The target is a glutaredoxin-like protein from Saccharomycetales: MRISQYLLKSVTFYTRPQCGLCGTAKTNLMAAGKTVPFDYKEVNIDEPENKEFYDLYAFDVPVMKFEDGSSEKIVMHRITTEQAIETLNSL

The starting design is a minibinder of 90 residues: KKKKKLSKKDRKKLKEFFKKAIKLAKKGKDKKIYKEFKELLKKYGAEEIEEFMKEYMYELQKNDPEYEKNYDEIIAVNLIFKAALKEHEQ

Here is the predicted structure of the unmutated complex.
Amino acid sequence: MRISQYLLKSVTFYTRPQCGLCGTAKTNLMAAGKTVPFDYKEVNIDEPENKEFYDLYAFDVPVMKFEDGSSEKIVMHRITTEQAIETLNSL
Amino acid sequence: KKKKKLSKKDRKKLKEFFKKAIKLAKKGKDKKIYKEFKELLKKYGAEEIEEFMKEYMYELQKNDPEYEKNYDEIIAVNLIFKAALKEHEQ
């Protein structure tokens, strides 16, 4: 496996403090990373600089945006480790 | 278009409505939920209702046992609200 493959996939995790479903989803997502590595980015939607994402995702956190440079898939609310692996592989 | 600021009494009624909406969603009465959101949007305006909905959703997201218990219904209620909001803004 080449290191450059890891740089092609990323997941942006839109979250907020004390969100229980967010904690569960993060745990499942990180477990998927053991099978299909990805670059992890976290966005707290309640930070002032992230108002754009608060406006988009306040109803739906956690929101996970999966990307590989040319494709994008968004999963909201819940995710299993198996679903995260499938989503990463489908990019 | 007429903007009404939500009073403390109004916020309490909206929370009670949301709890009622969850029960209606369990019974499959989506059209009634939709109609009531349309009336609320007319009465208070989209900005006030949408901000209330975002704030209340965060209260539920903070590990509220009712959120975990009623997750599917809450998602359905939010989708119905988004549909009513889209129609209101057309």

The site comprises the target's stretch from R16 into the helix bearing L21, its segment from Y54 to V61, and the loop residues H77 and R78. The binder meets this surface mainly through helix 3, which includes positions 51 to 61, and helix 4, which includes positions 67 to 82. All structures and outcomes here are computed predictions, and none is an experimental measurement. Mutations are always in the binder, and each variant is built on and compared with the incumbent, the best design so far.

K54->M has a negative predicted effect. In helix 3, the lysine lies against target Y54, A58 and F59 and forms a salt bridge with target D55. Methionine offers a similarly long, flexible chain but no charge, and the variant has no reliable docked position. The loss of the ion pair is a likely cause.

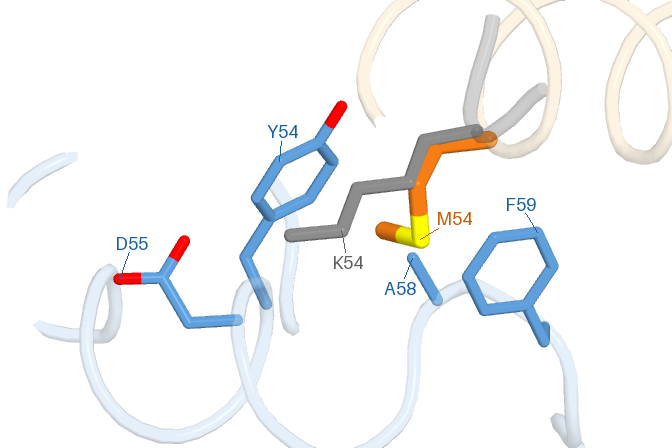
K54->M laid onto the earlier design's pose beside target Y54, D55, A58 and F59, with the old side chain gray, the new one orange and target residues blue. Dashes in these pictures mark polar contacts in a single prediction; the discussion ignores those that don't recur across predictions.

For N78->I, the predicted effect is positive. The asparagine in helix 4 only grazes target F59, whereas isoleucine packs against it. A hydrocarbon side chain probably suits this aromatic ring better than an amide, especially with binder M53, M57 and F81 already gathered around it. The variant becomes the incumbent.

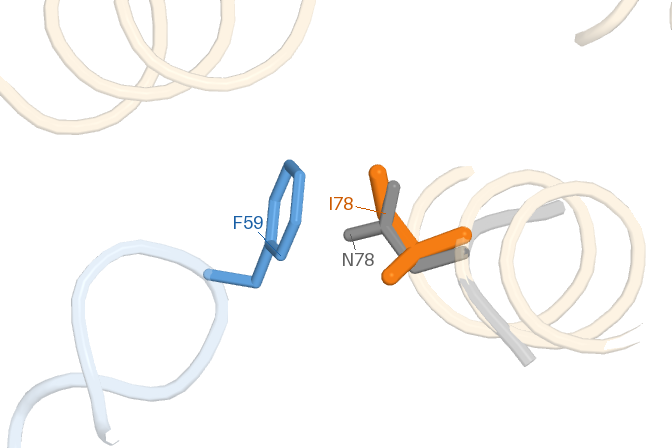
N78->I shown with target F59.

K1->N/D64->E has a large positive predicted effect, and both mutations are carried forward. Position 1, in the terminal loop, makes no lasting contact with the target as either residue. D64 in helix 4 makes none either, but glutamate, longer by one methylene, rests against target G20 and L21 and hydrogen bonds to target T24. Elsewhere, binder E50 meets target F59, and binder Q61 gains a backbone hydrogen bond with target L21 and packing on target V61, while binder Y71 loses a hydrogen bond to target H77. The glutamate's reach is a plausible explanation, although neither mutation is tested alone.

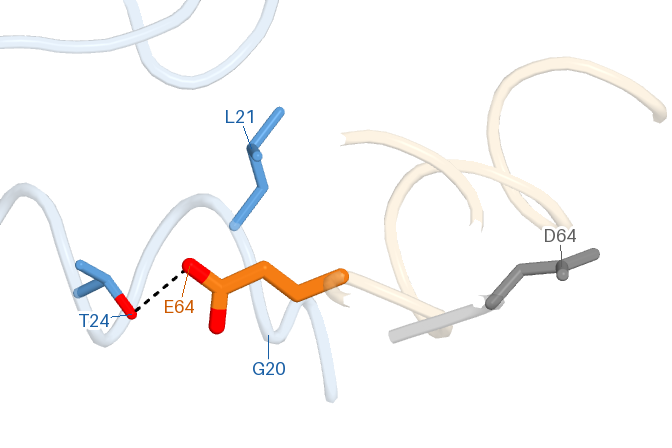
D64->E with target G20, L21 and T24, the old binder laid onto the new pose.

With K54->I, the predicted effect is strongly negative. The lysine's packing and its salt bridge to target D55 give way to a complex with no dependable arrangement. Isoleucine is shorter, branched and uncharged, so, as with methionine, a greasy side chain alone appears insufficient here.

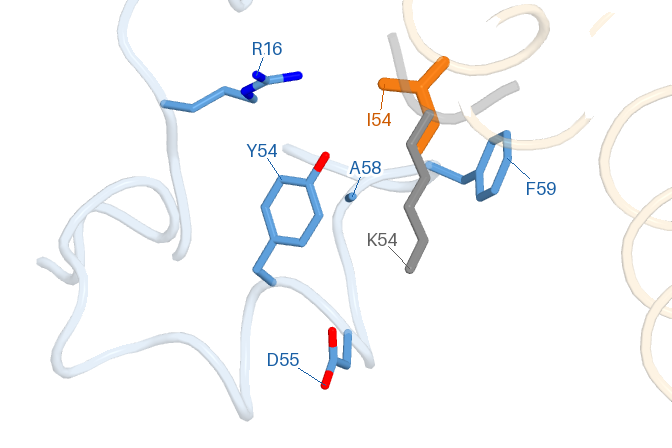
K54->I shown with target R16, Y54, D55, A58 and F59.

Y58->I produces a large negative predicted effect. The tyrosine in helix 3 lies against target R16 and P17 and hydrogen bonds to the P17 backbone. After the mutation, the binder cannot be placed with confidence. Isoleucine lacks both the hydroxyl and the flat ring, a shape well suited to arginine and proline neighbors.

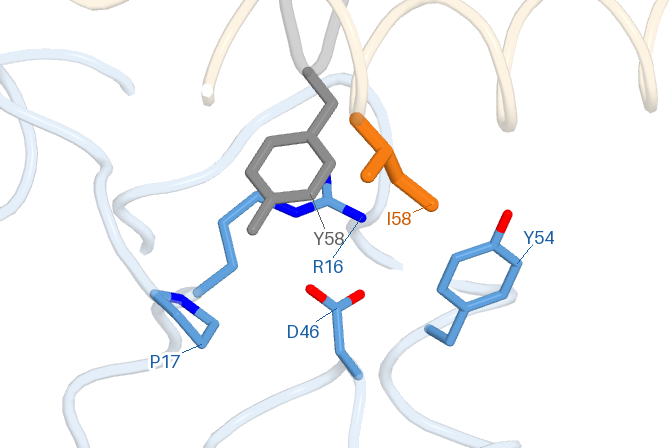
Y58->I shown with target R16, P17, D46 and Y54.

The predicted effect of Y58->T/I78->L is also strongly negative, and the docking is again uncertain. Threonine has a hydroxyl, but probably holds it too close to the helix to reach the backbone of target P17 as tyrosine does. Binder I78, which in this incumbent only brushes target F59 and D60, changes shape but stays hydrophobic. Position 58 is the likelier cause, though the pair does not separate the two.

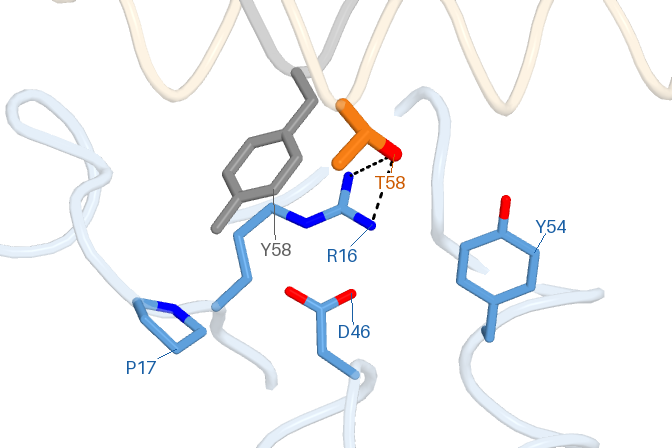
Y58->T shown with target R16, P17, D46 and Y54.

K54->E gives a sharply negative predicted effect. It replaces the positive partner of target D55 with a negative charge, and no credible binding mode emerges. Repulsion may contribute, but because the neutral replacements also fare poorly, the simplest shared explanation is the missing salt bridge.

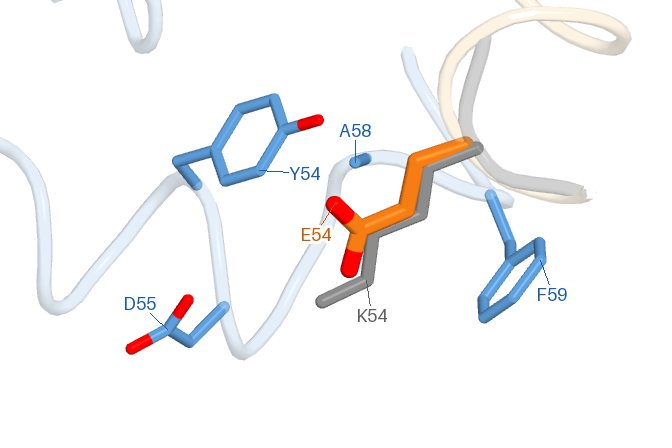
K54->E laid onto the earlier design's pose, with target Y54, D55, A58 and F59.

For E50->K/K62->R, both in helix 3, the predicted effect is negative. The glutamate packs against target F59, while the lysine replacing it hardly reaches the ring. At position 62, arginine rests on target Q18 as lysine does. Binder E51 also loses its hydrogen bond to target Y54. The visible losses cluster near position 50, which suggests that the charge reversal disturbs that end of the interface, but a cost from arginine cannot be excluded.

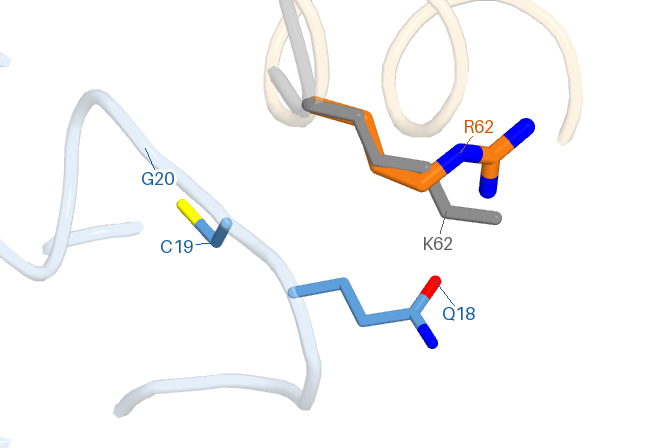
K62->R shown with target Q18, C19 and G20.

Y58->Q/K62->R is strongly negative in its predicted effect. With no trustworthy pose, neither the tyrosine's contacts with target R16 and P17 nor the lysine's with target Q18 has a clear counterpart. Glutamine can donate a hydrogen bond but has no ring. Since the preceding variant still docks with R62, the loss of tyrosine is the more probable cause.

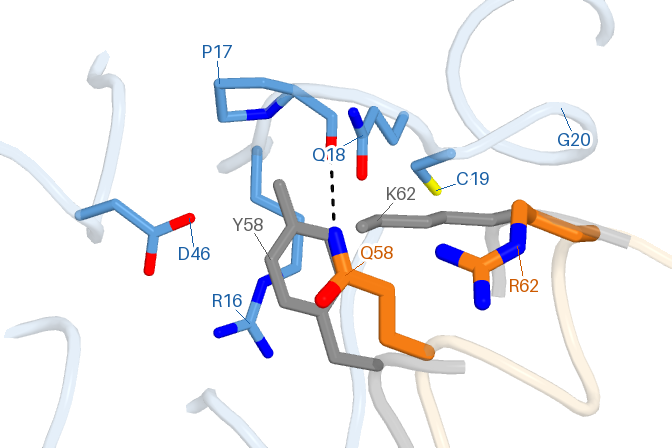
Y58->Q/K62->R shown with target R16, P17, Q18, C19, G20 and D46.

Y58->H has a large negative predicted effect. Histidine keeps the packing on target R16 and the hydrogen bond to the target P17 backbone, and adds a hydrogen bond to R16. Binder K62 also gains a hydrogen bond to target Q18. However, the smaller ring no longer packs on P17, and binder Q61 loses its packing on target V61. These changes do not fully explain the size of the setback, but they suggest that hydrogen bonds cannot replace tyrosine's broader surface.

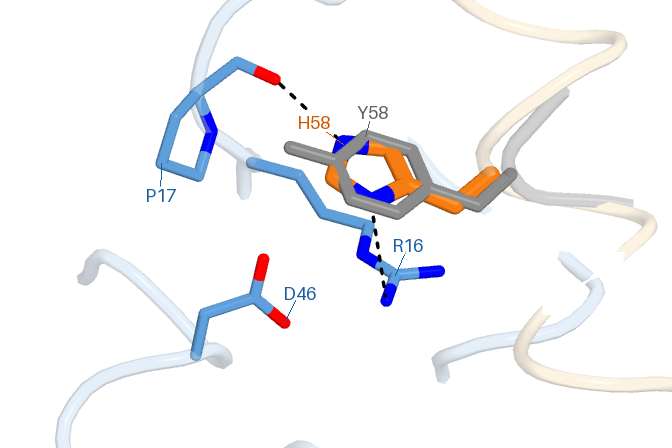
Y58->H shown with target R16, P17 and D46.

M57->I yields a positive predicted effect and becomes the incumbent. Both side chains pack on target F59 from helix 3. Nearby, binder Q61 exchanges its packing on target V61 for a hydrogen bond to the F59 backbone. The more compact, less flexible isoleucine may seat the helix better against this loop, although its own contacts do not reveal an advantage.

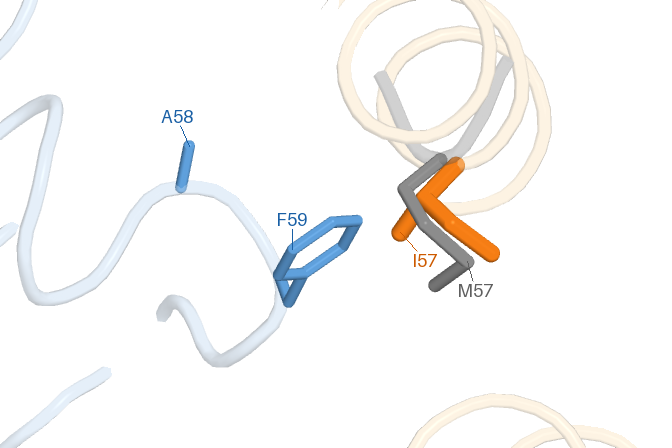
M57->I shown with target A58 and F59.

The predicted effect of K62->S/Y67->F is strongly negative. In the incumbent, K62 both packs on target Q18 and hydrogen bonds to it, whereas the short serine makes a hydrogen bond to its backbone and gives up the packing. In helix 4, phenylalanine stays against target L21 as tyrosine does. Reduced coverage of Q18 is the visible loss, but the missing tyrosine hydroxyl may matter too.

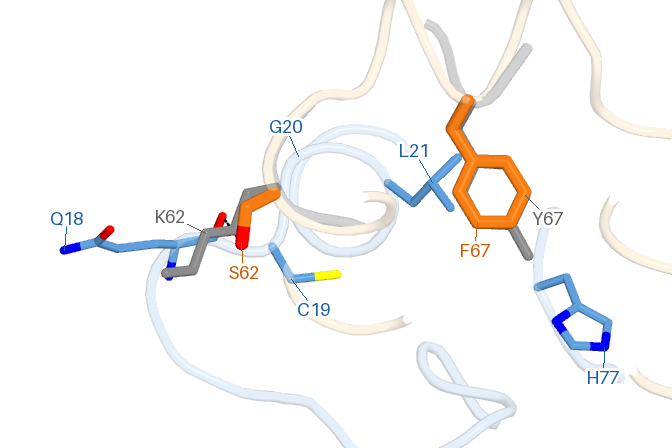
K62->S/Y67->F shown with target Q18, C19, G20, L21 and H77.

M53->L/Y67->H has a negative predicted effect. Each new side chain keeps its predecessor's partner, with leucine in helix 3 on target F59 and histidine on target L21. The changes lie around them. Binder Q61 loses its hydrogen bonds to the backbones of target L21 and F59 and gains one to target R16. Binder E64 no longer packs on target T24, and binder Y71 comes into contact with L21. This suggests a less favorable seating of the binder, which the variant alone cannot assign to either mutation.

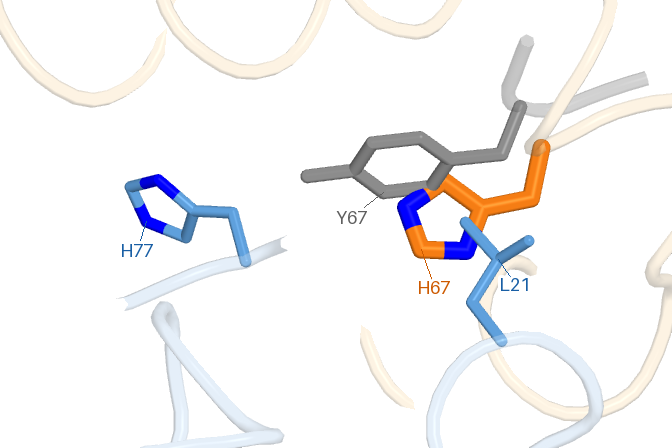
Y67->H shown with target L21 and H77.

For K54->I/K62->S, the predicted effect is large and negative, and the complex has no well-defined pose. The pair removes the lysine that bridges to target D55 and the one that lies along target Q18. K54->I alone has the same result in an earlier incumbent, so it is probably sufficient, and little can be inferred about serine.

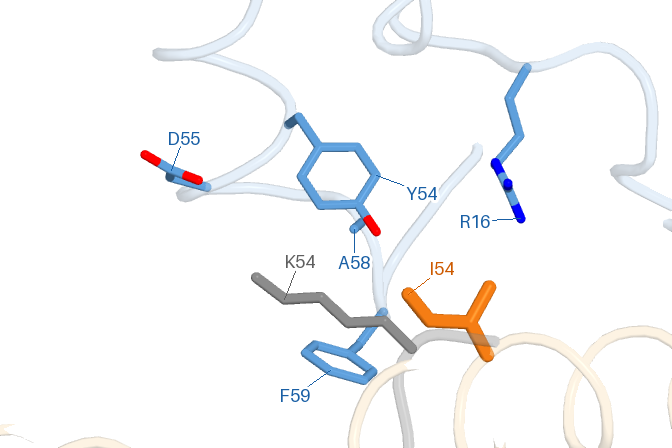
K54->I shown with target R16, Y54, D55, A58 and F59.

Y71->E carries a strongly negative predicted effect. The tyrosine in helix 4 packs against target H77 and R78, and glutamate makes only glancing contact with them. Binder E68 gains packing on target R78, while binder E50 loses its packing on target F59. An acid might seem a natural match for histidine and arginine, but this position appears to need the area of a ring more than a complementary charge.

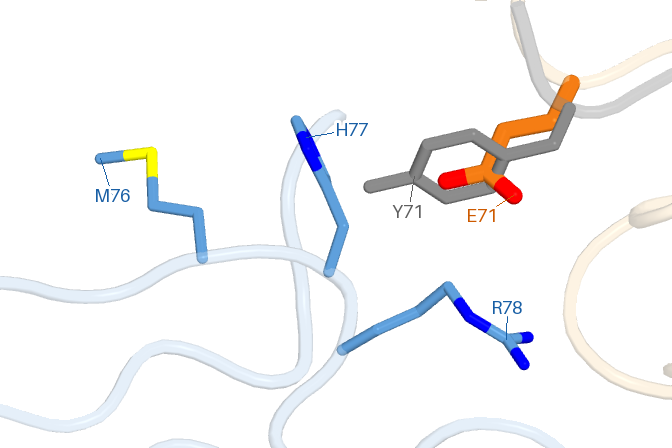
Y71->E shown with target M76, H77 and R78.

Y67->H on its own has a negative predicted effect. Histidine still rests on target L21, yet binder Q61, E64 and Y71 rearrange just as they do in M53->L/Y67->H. This mutation is therefore enough to produce that shift, and M53->L remains unresolved. A smaller, more polar ring is probably a poorer partner for the target's leucine.

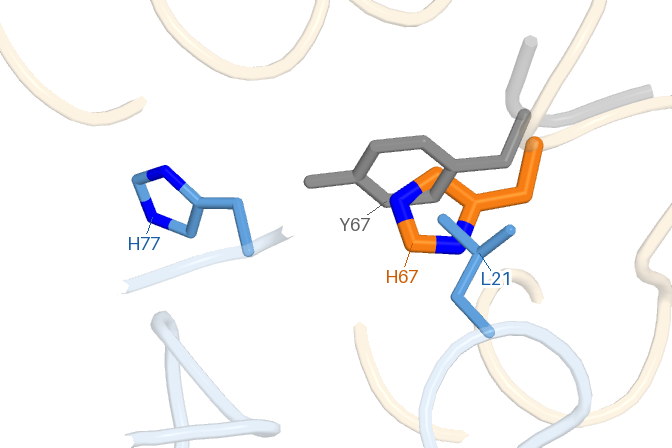
Y67->H shown with target L21 and H77.

The best design overall is K1->N/M57->I/D64->E/N78->I, with a confidently modelled interface and a large positive predicted effect relative to the start.

Its sequence is: NKKKKLSKKDRKKLKEFFKKAIKLAKKGKDKKIYKEFKELLKKYGAEEIEEFMKEYIYELQKNEPEYEKNYDEIIAVILIFKAALKEHEQ

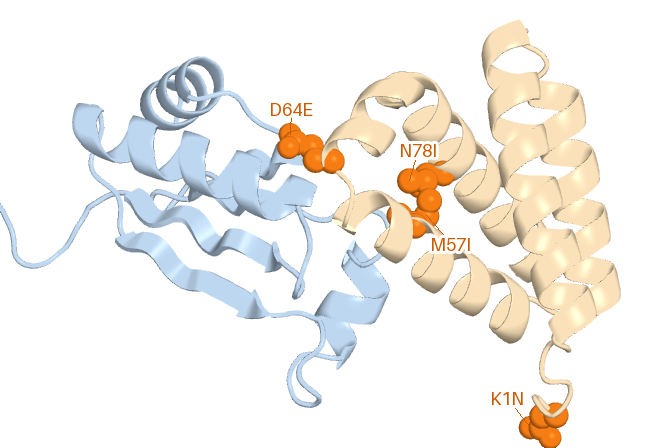
The whole final complex, with the target pale blue, the binder pale orange and the side chains that differ from the start as orange spheres.

The predictions favor a binder that surrounds target F59 with nonpolar surface. Binder M53, I57, I78 and F81 supply it, flanked by E50 and K82, and isoleucine is preferred to methionine at 57 and to asparagine at 78. Beside this patch, they favor lysine at binder position 54, packing on target Y54, A58 and F59 while pairing with target D55. They also favor tyrosines at binder positions 58, against target R16 and P17, 67, against target L21, and 71, against target H77 and R78.

Long polar side chains complete the modelled interface, on less direct evidence. Binder E64 reaches target T24, binder K62 lies along target Q18, and binder Q61 hydrogen bonds to the target backbone on both sides of the site. The salt bridges from binder E68 to target R78 and from binder K82 to target D60 are present but untested. The predictions argue against neutralizing or reversing the charge at position 54 and against trading the interface tyrosines for smaller residues, even ones that offer hydrogen bonds or a seemingly suitable charge.